The starting design is a nanobody aimed at a HemN C-terminal domain-containing protein from Actinomycetota. The structures described here, and every gain, loss or tie in binding, come from computation rather than measurement.

The target sequence: MDSEVLSAEQIESERIMLEIRLPSGIAKSTLSNASLARLESYVAGGQLSAQKWEAGDISLTQSGRLMADRIVREILL

The starting nanobody: QVQLVESGGGLVQAGGSLRLSCGASGTTLSDAAVGWYRQASGKQRELVASIYSDGTTGYADSVKGRFTISRDNAKNTVYLQMNSLKPEDTAVYYCKAIGEEDGRYLFYWGQGTQVTVSS

This is the structural model for those sequences.
């Protein structure tokens, strides 16, 4: 893997870390279907807002903030 | 210098088994999220199995029940046990690790190991 790929992944990770903690959240359209599929259990488990999810966004609930690092890594894998 | 090195690939008959290893140097996998990906010729790389520092695992539907990801922290190695192999499992398999340093994620990829399943 070359250094350009590592730079792109770093930029994406910084965006994800920032946006998931914002009230606006991450737009689903910016993530792959594979990443979205992996997040569905967190919606069902209450770590991601079901209301925001239905509206097209990914946003942490209060309980989800305790798992933010794990959820971010789920997105980035 | 961080390196991930995959091993254990090869040629196997359908229905057979292989165990892939992803060994790390220069970083510790115990605190990392680690994924096994595969890329068949002409296709996009896809995540097939993942393991997190808390031991939680995930699998793609196409491999559930056949593949098992595990970690041996003493050997700083992550494994992918592949059973009941099918020709469609033929691909180059890569490990990816997401570590953390100073509040930033760090991304590492191995070079890949070829798995070929003959019918």
């Amino acid at each position: 893997m070359d250094s350009e790929v590592l730079s792109a992944e770093q930029i994406e990770s910084e965006r994800i870390m920032l946006e998931i903690r914002l009230p606006s959240g991450i737009a689903k359209s910016t993530l792959s279907n594979a990443s979205l599929a992996r997040l569905e259990s967190y919606v069902a488990g209450g770590q991601l807002s079901a209301q925001k999810w239905e509206a097209g966004d990914i946003s942490l609930t209060q309980s989800g903030r305790l798992m933010a690092d794990r959820i971010v890594r789920e997105i980035l894998l | 210098q961080v390196q991930l090195v995959e091993s254990g690939g090869g040629l196997v008959q359908a229905g057979g088994s292989l165990r892939l290893s992803c060994g790390a140097s220069g970083t510790t996998l115990s605190d990392a999220a680690v994924g096994w990906y595969r890329q068949a010729s002409g296709k996009q790389r896809e995540l097939v199995a993942s393991i997190y520092s808390d031991g939680t695992t995930g699998y793609a539907d196409s491999v559930k029940g056949r593949f098992t990801i595990s970690r041996d922290n003493a050997k700083n190695t992550v494994y992918l046990q592949m059973n009941s192999l099918k020709p469609e499992d033929t691909a180059v398999y890569y490990c990816k690790a997401i570590g953390e340093e100073d509040g930033r994620y760090l991304f590492y990829w191995g070079q890949g190991t070829q798995v070929t399943v003959s019918s």

Residues are numbered sequentially along each chain, with no antibody numbering scheme. The nanobody sits against a mostly helical surface that includes the target's C-terminal end. From CDR2, Tyr52 lies against the target's Arg70, Arg73, Glu74 and Leu77, while Asp54 pairs with Arg70. From CDR3, Ile98 covers the target's Leu76 and Leu77, Tyr105 bridges two helical stretches, and Lys96, Glu100 and Arg104 form salt bridges with Glu9, Arg73 and Glu14, respectively. Each round makes substitutions in the baseline, the best design so far.

Might the Y52T/I98L variant be expected to bind more poorly? Yes, far more poorly. No reliable bound arrangement emerges, so there are no new contacts to inspect. Threonine is much smaller than the binder's Tyr52, and leucine branches differently from Ile98, which touches the target's Arg73, Leu76 and Leu77. Either could spoil the fit.

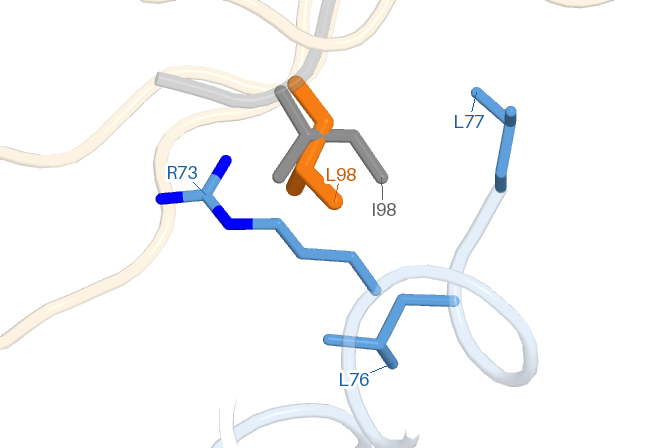
I98L beside the target's Arg73, Leu76 and Leu77, with the old side chain gray, the new one orange and target residues blue. These views use one predicted model apiece and draw its polar contacts as dashes; the description keeps to bonds found in a majority of the models.

Were the binder to carry I98Y/Y105R, how would it fare? Likely far worse than the baseline, and again its placement is uncertain. The binder's Tyr105 normally touches the target's Ser13, Met17, Val72, Arg73 and Leu76 and hydrogen-bonds to Asp69. Arginine may suit that partly greasy patch poorly, or tyrosine may be too bulky at 98.

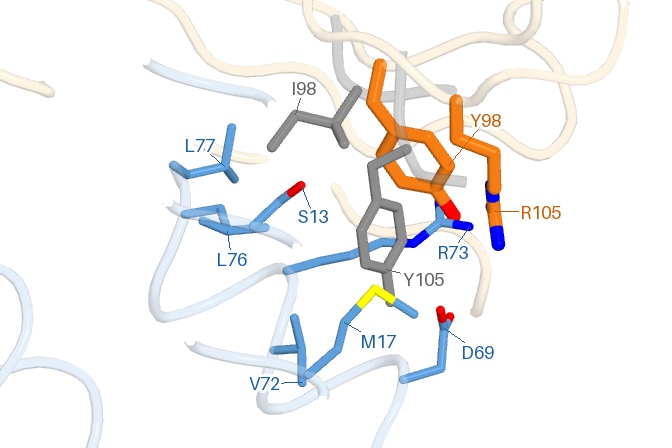
I98Y/Y105R laid onto the earlier design's pose, near the target's Met17, Asp69, Arg73, Leu76 and Leu77.

How would E100S/F107I change the interaction? It is predicted to strengthen it. The binder's Glu100 pairs with the target's Arg73 but also sits near the negative Asp69; serine hydrogen-bonds to Arg73 without that likely repulsion. Ile107 keeps phenylalanine's contact with the target's Glu9 and gives up Ser13 and Leu76. The binder's Tyr105 also leaves Ser13, and both it and Ile107 gain backbone hydrogen bonds to Gln10. The credit cannot be divided, and both substitutions enter the baseline.

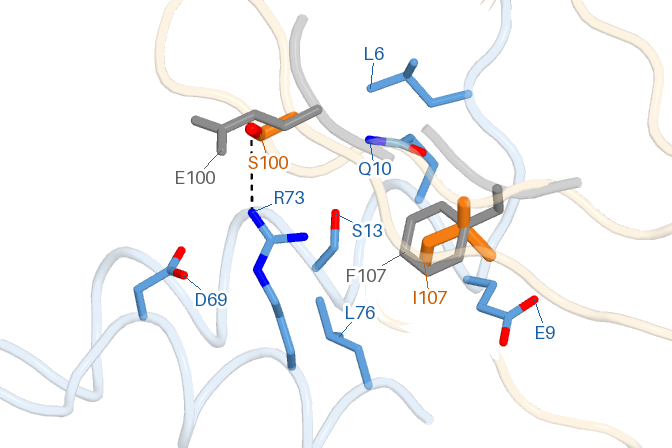
E100S/F107I with the target's Glu9, Gln10, Ser13, Asp69, Arg73 and Leu76.

What does Y52K do to affinity? Predicted affinity decreases. Lysine forms a salt bridge with the target's Glu74, but loses the ring's packing against Arg70, Arg73, Glu74 and Leu77. A charge pair apparently cannot replace that broad contact.

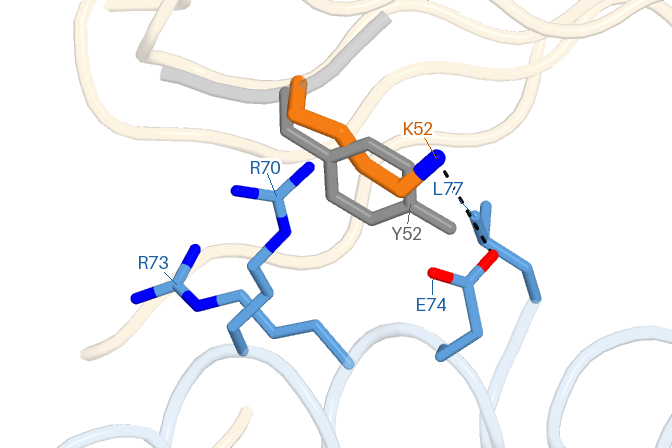
Y52K with the target's Arg70, Arg73, Glu74 and Leu77.

What's the binding outcome of A33K/R104K? A large predicted reduction. In CDR1, Lys33 keeps alanine's contacts with the target's Arg73 and Leu77 and pairs with Glu74, but comes close to the positive Arg38. Lys104 loses arginine's salt bridge to Glu14, and the binder's Tyr52 slips off Leu77. Repulsion and lost contacts plausibly outweigh new packing by the framework's Leu47 and Trp109.

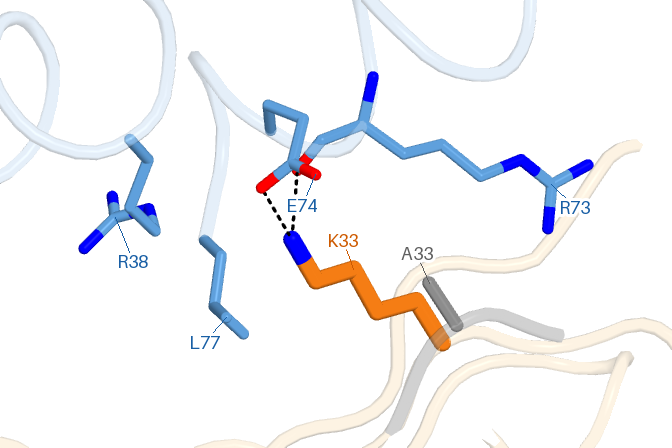
A33K with the target's Arg38, Arg73, Glu74 and Leu77.

Is the effect of T56Y/R104H positive, negative or null? Null, as modelled, so the baseline stays. Tyr56 rests against the target's Arg70, where threonine makes a hydrogen bond. His104 trades the salt bridge with Glu14 for a hydrogen bond and packing, suggesting that this charge pair is replaceable.

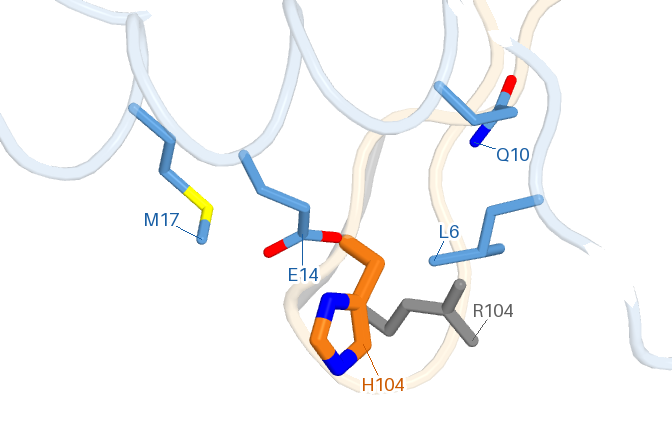
R104H with the target's Gln10, Glu14 and Met17.

Might D54G be expected to weaken binding? Yes, poorer binding is expected. The binder's Asp54 forms a salt bridge with the target's Arg70, while glycine makes no lasting contact. As a lone substitution, this is good evidence that the acid contributes, though glycine may also loosen the loop.

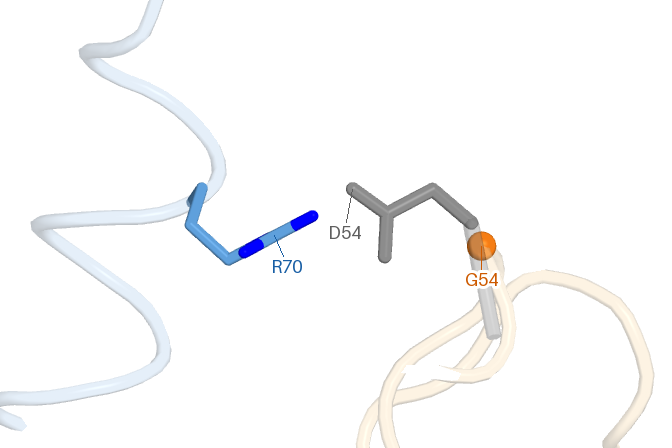
D54G with the target's Arg70.

How would a binder carrying V34I/K96V fare? Likely far worse than the baseline. The binder's residue 34 only grazes the target's Leu77, before and after. Valine at 96 loses both lysine's salt bridge with Glu9 and its hydrogen bond to the Leu76 backbone. That is the likelier cause, and new packing of the binder's Tyr37 on Leu77 does not make up for it.

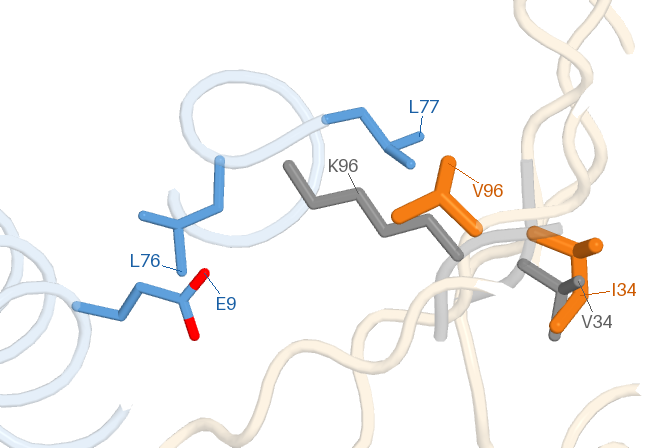
V34I/K96V with the target's Glu9, Leu76 and Leu77.

How would T56Q/G103K alter the interaction? It should weaken it. Gln56 keeps the hydrogen bond to the target's Arg70 and adds packing, while the binder's residue 103 just brushes Met17 as either glycine or lysine. The contacts do not explain the drop.

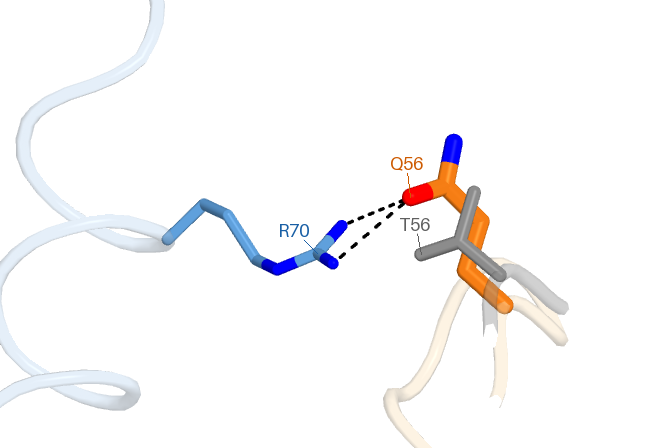
T56Q with the target's Arg70.

What effect does A33F/G99D have on affinity? No discernible one is predicted, and neither is kept. Phe33 stays against the target's Arg73 and exchanges Leu77 for Arg70; Asp99, like glycine, scarcely reaches Arg73. The binder's Ile98 gains packing on Arg73 while Ser100 loses its hydrogen bond there, so gains and losses may cancel.

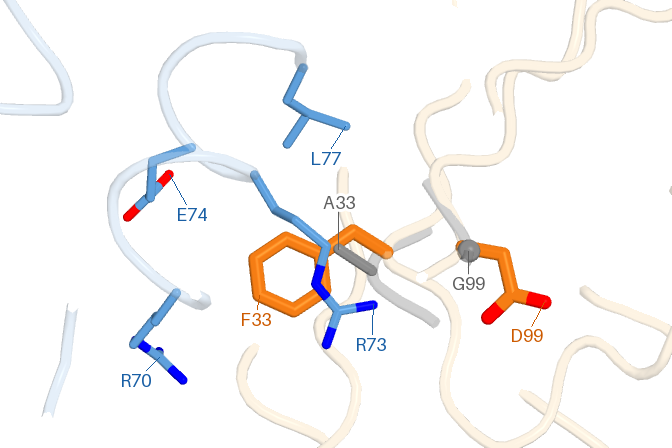
A33F/G99D with the target's Arg70, Arg73, Glu74 and Leu77.

What's the outcome of Y52F? A predicted improvement, which joins the baseline. Removing the hydroxyl costs the hydrogen bond to the target's Glu74, but the ring still covers Arg70, Arg73, Glu74 and Leu77, and the binder's Ile98 now packs against Arg73. Together with the lysine result, this suggests the site values an aromatic surface over a polar link to Glu74.

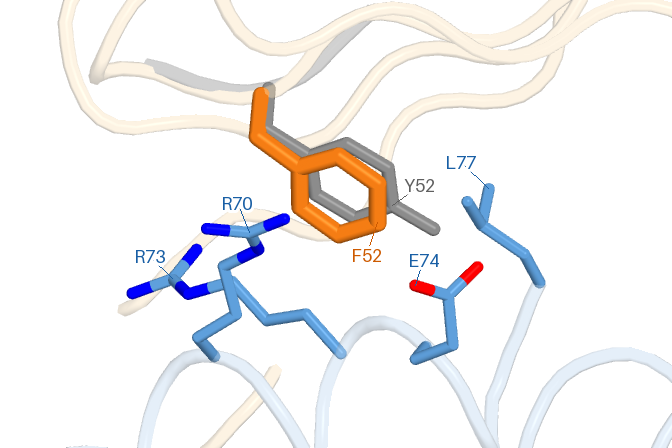
Y52F with the target's Arg70, Arg73, Glu74 and Leu77.

Is the effect of A33E/I98R positive, negative or null? Strongly negative in the prediction, with no dependable pose. The binder's Ala33 and Ile98 both lie against the target's Arg73 and Leu77. Burying charges in that snug space is probably costly, though either substitution could be responsible.

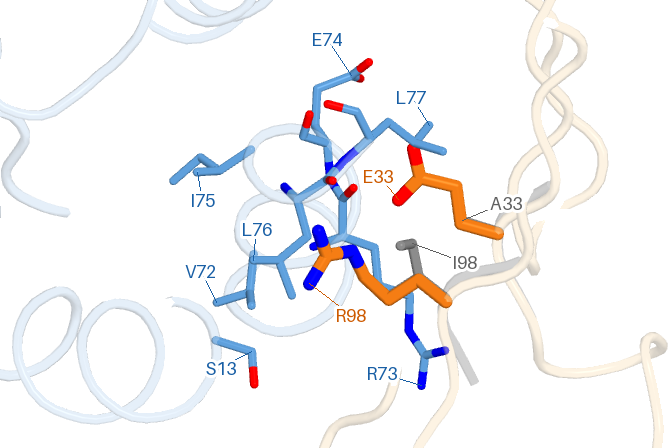
A33E/I98R laid onto the earlier design's pose, near the target's Arg73, Glu74, Leu76 and Leu77.

Might G35M bind more poorly? Yes, much poorer binding is expected. Methionine packs against the target's Leu77, which the binder's Gly35 hardly reaches. But other contacts go: the binder's Leu47 with Arg38, Ile98's packing on Arg73, and Tyr105's backbone hydrogen bond to Gln10. The added bulk seems to push the partners out of register.

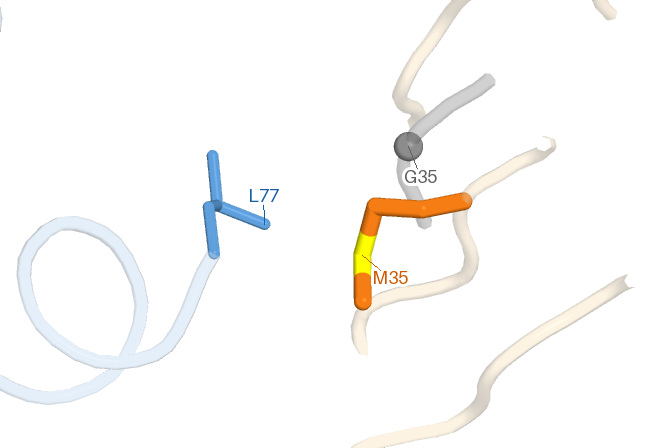
G35M with the target's Leu77.

Were the binder to carry I98V/D102G, how would it compare? Likely on par with the baseline, which stands. Val98 preserves the backbone hydrogen bond to the target's Arg73 and the packing on Arg73, Leu76 and Leu77, and the binder's Lys96 gains contact with Leu77. Residue 102 has no stable contact in either form.

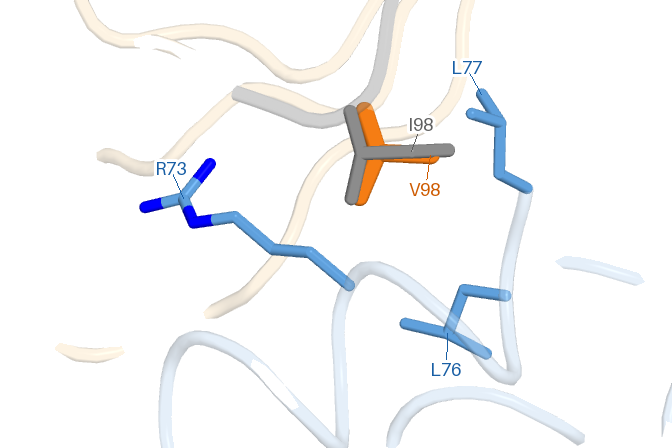
I98V with the target's Arg73, Leu76 and Leu77.

How would G35F change the interaction? It should weaken it greatly, and no convincing bound pose is found. Methionine and phenylalanine both faring badly suggests that the binder's Gly35 leaves room needed by the target's Leu77.

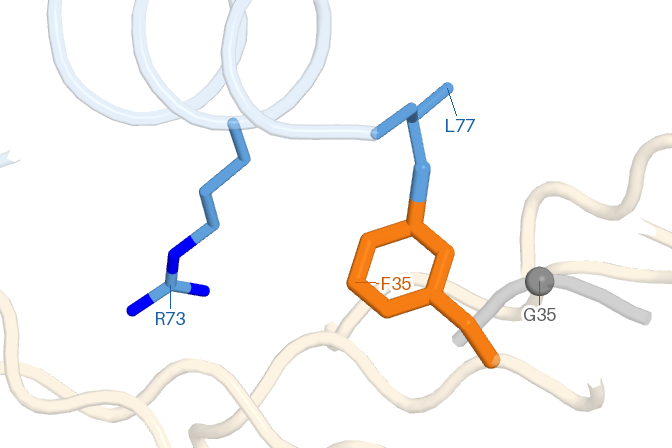
G35F with the target's Arg73 and Leu77.

What does G99R do to affinity? Predicted affinity falls sharply. Arginine finds no steady partner, and the binder's Ser100 loses its hydrogen bond to the target's Arg73. That bond also disappears in the neutral A33F/G99D variant, so its loss is an incomplete explanation. Positive charge near Arg73 may be the difference.

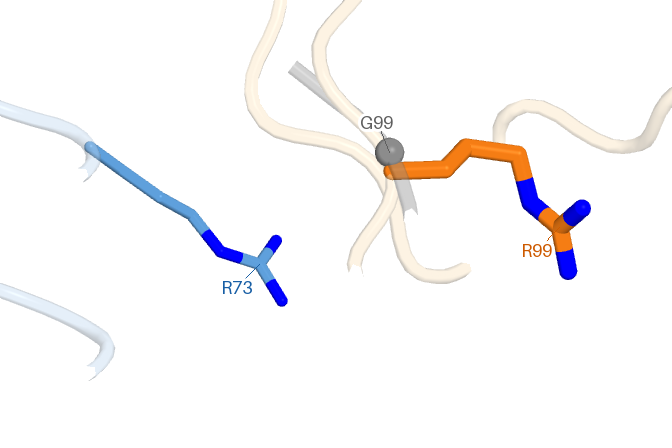
G99R with the target's Arg73.

What's the binding outcome of I98V alone? No meaningful shift is predicted, and isoleucine stays. Valine makes the same contacts with the target's Arg73, Leu76 and Leu77. Both side chains are nonpolar and branch at the beta carbon, which may be the shape this spot suits.

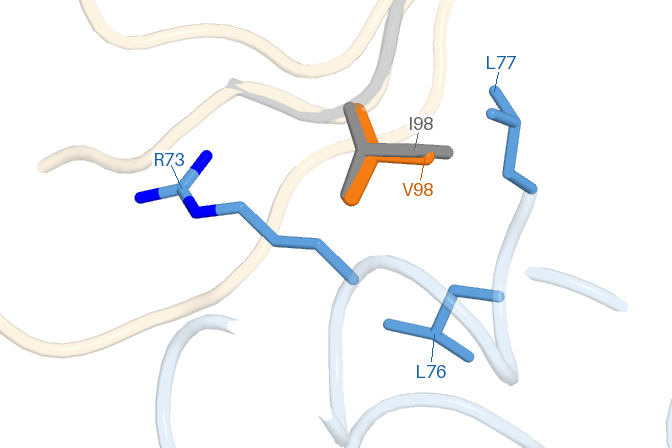
I98V with the target's Arg73, Leu76 and Leu77.

The best design overall carries Y52F/E100S/F107I. It is predicted to bind far better than the start, with a confidently modelled interface.

Its sequence: QVQLVESGGGLVQAGGSLRLSCGASGTTLSDAAVGWYRQASGKQRELVASIFSDGTTGYADSVKGRFTISRDNAKNTVYLQMNSLKPEDTAVYYCKAIGSEDGRYLIYWGQGTQVTVSS

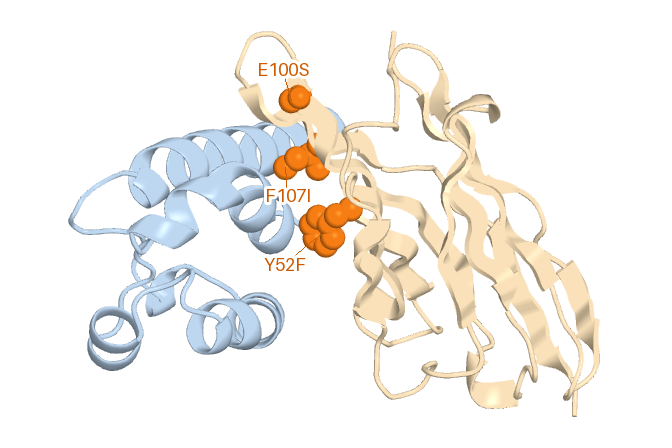
The final complex, with the target pale blue, the binder pale orange and side chains that differ from the start as orange spheres.

The predictions favor a binder that wraps the target's Arg73, Leu76 and Leu77 in well-fitted, largely nonpolar side chains. That means an aromatic ring at binder position 52, preferably phenylalanine, and isoleucine or valine at 98. Tyr105 spans the patch from the target's Met17 to Leu76, though it is never changed alone. Around this core, the predictions favor Asp54 facing the target's Arg70, Lys96 reaching Glu9 and the Leu76 backbone, and the pairing of neutral Ser100 near Asp69 and Arg73 with Ile107 against Glu9.

They disfavor bulk at binder position 35, lysine at 52 and arginine at 99. Charges at 33, and leucine, tyrosine or arginine at 98, also look risky, though they appear only in pairs. An added contact or salt bridge is no guarantee of better predicted binding when it disturbs the fit around the target's C-terminal end.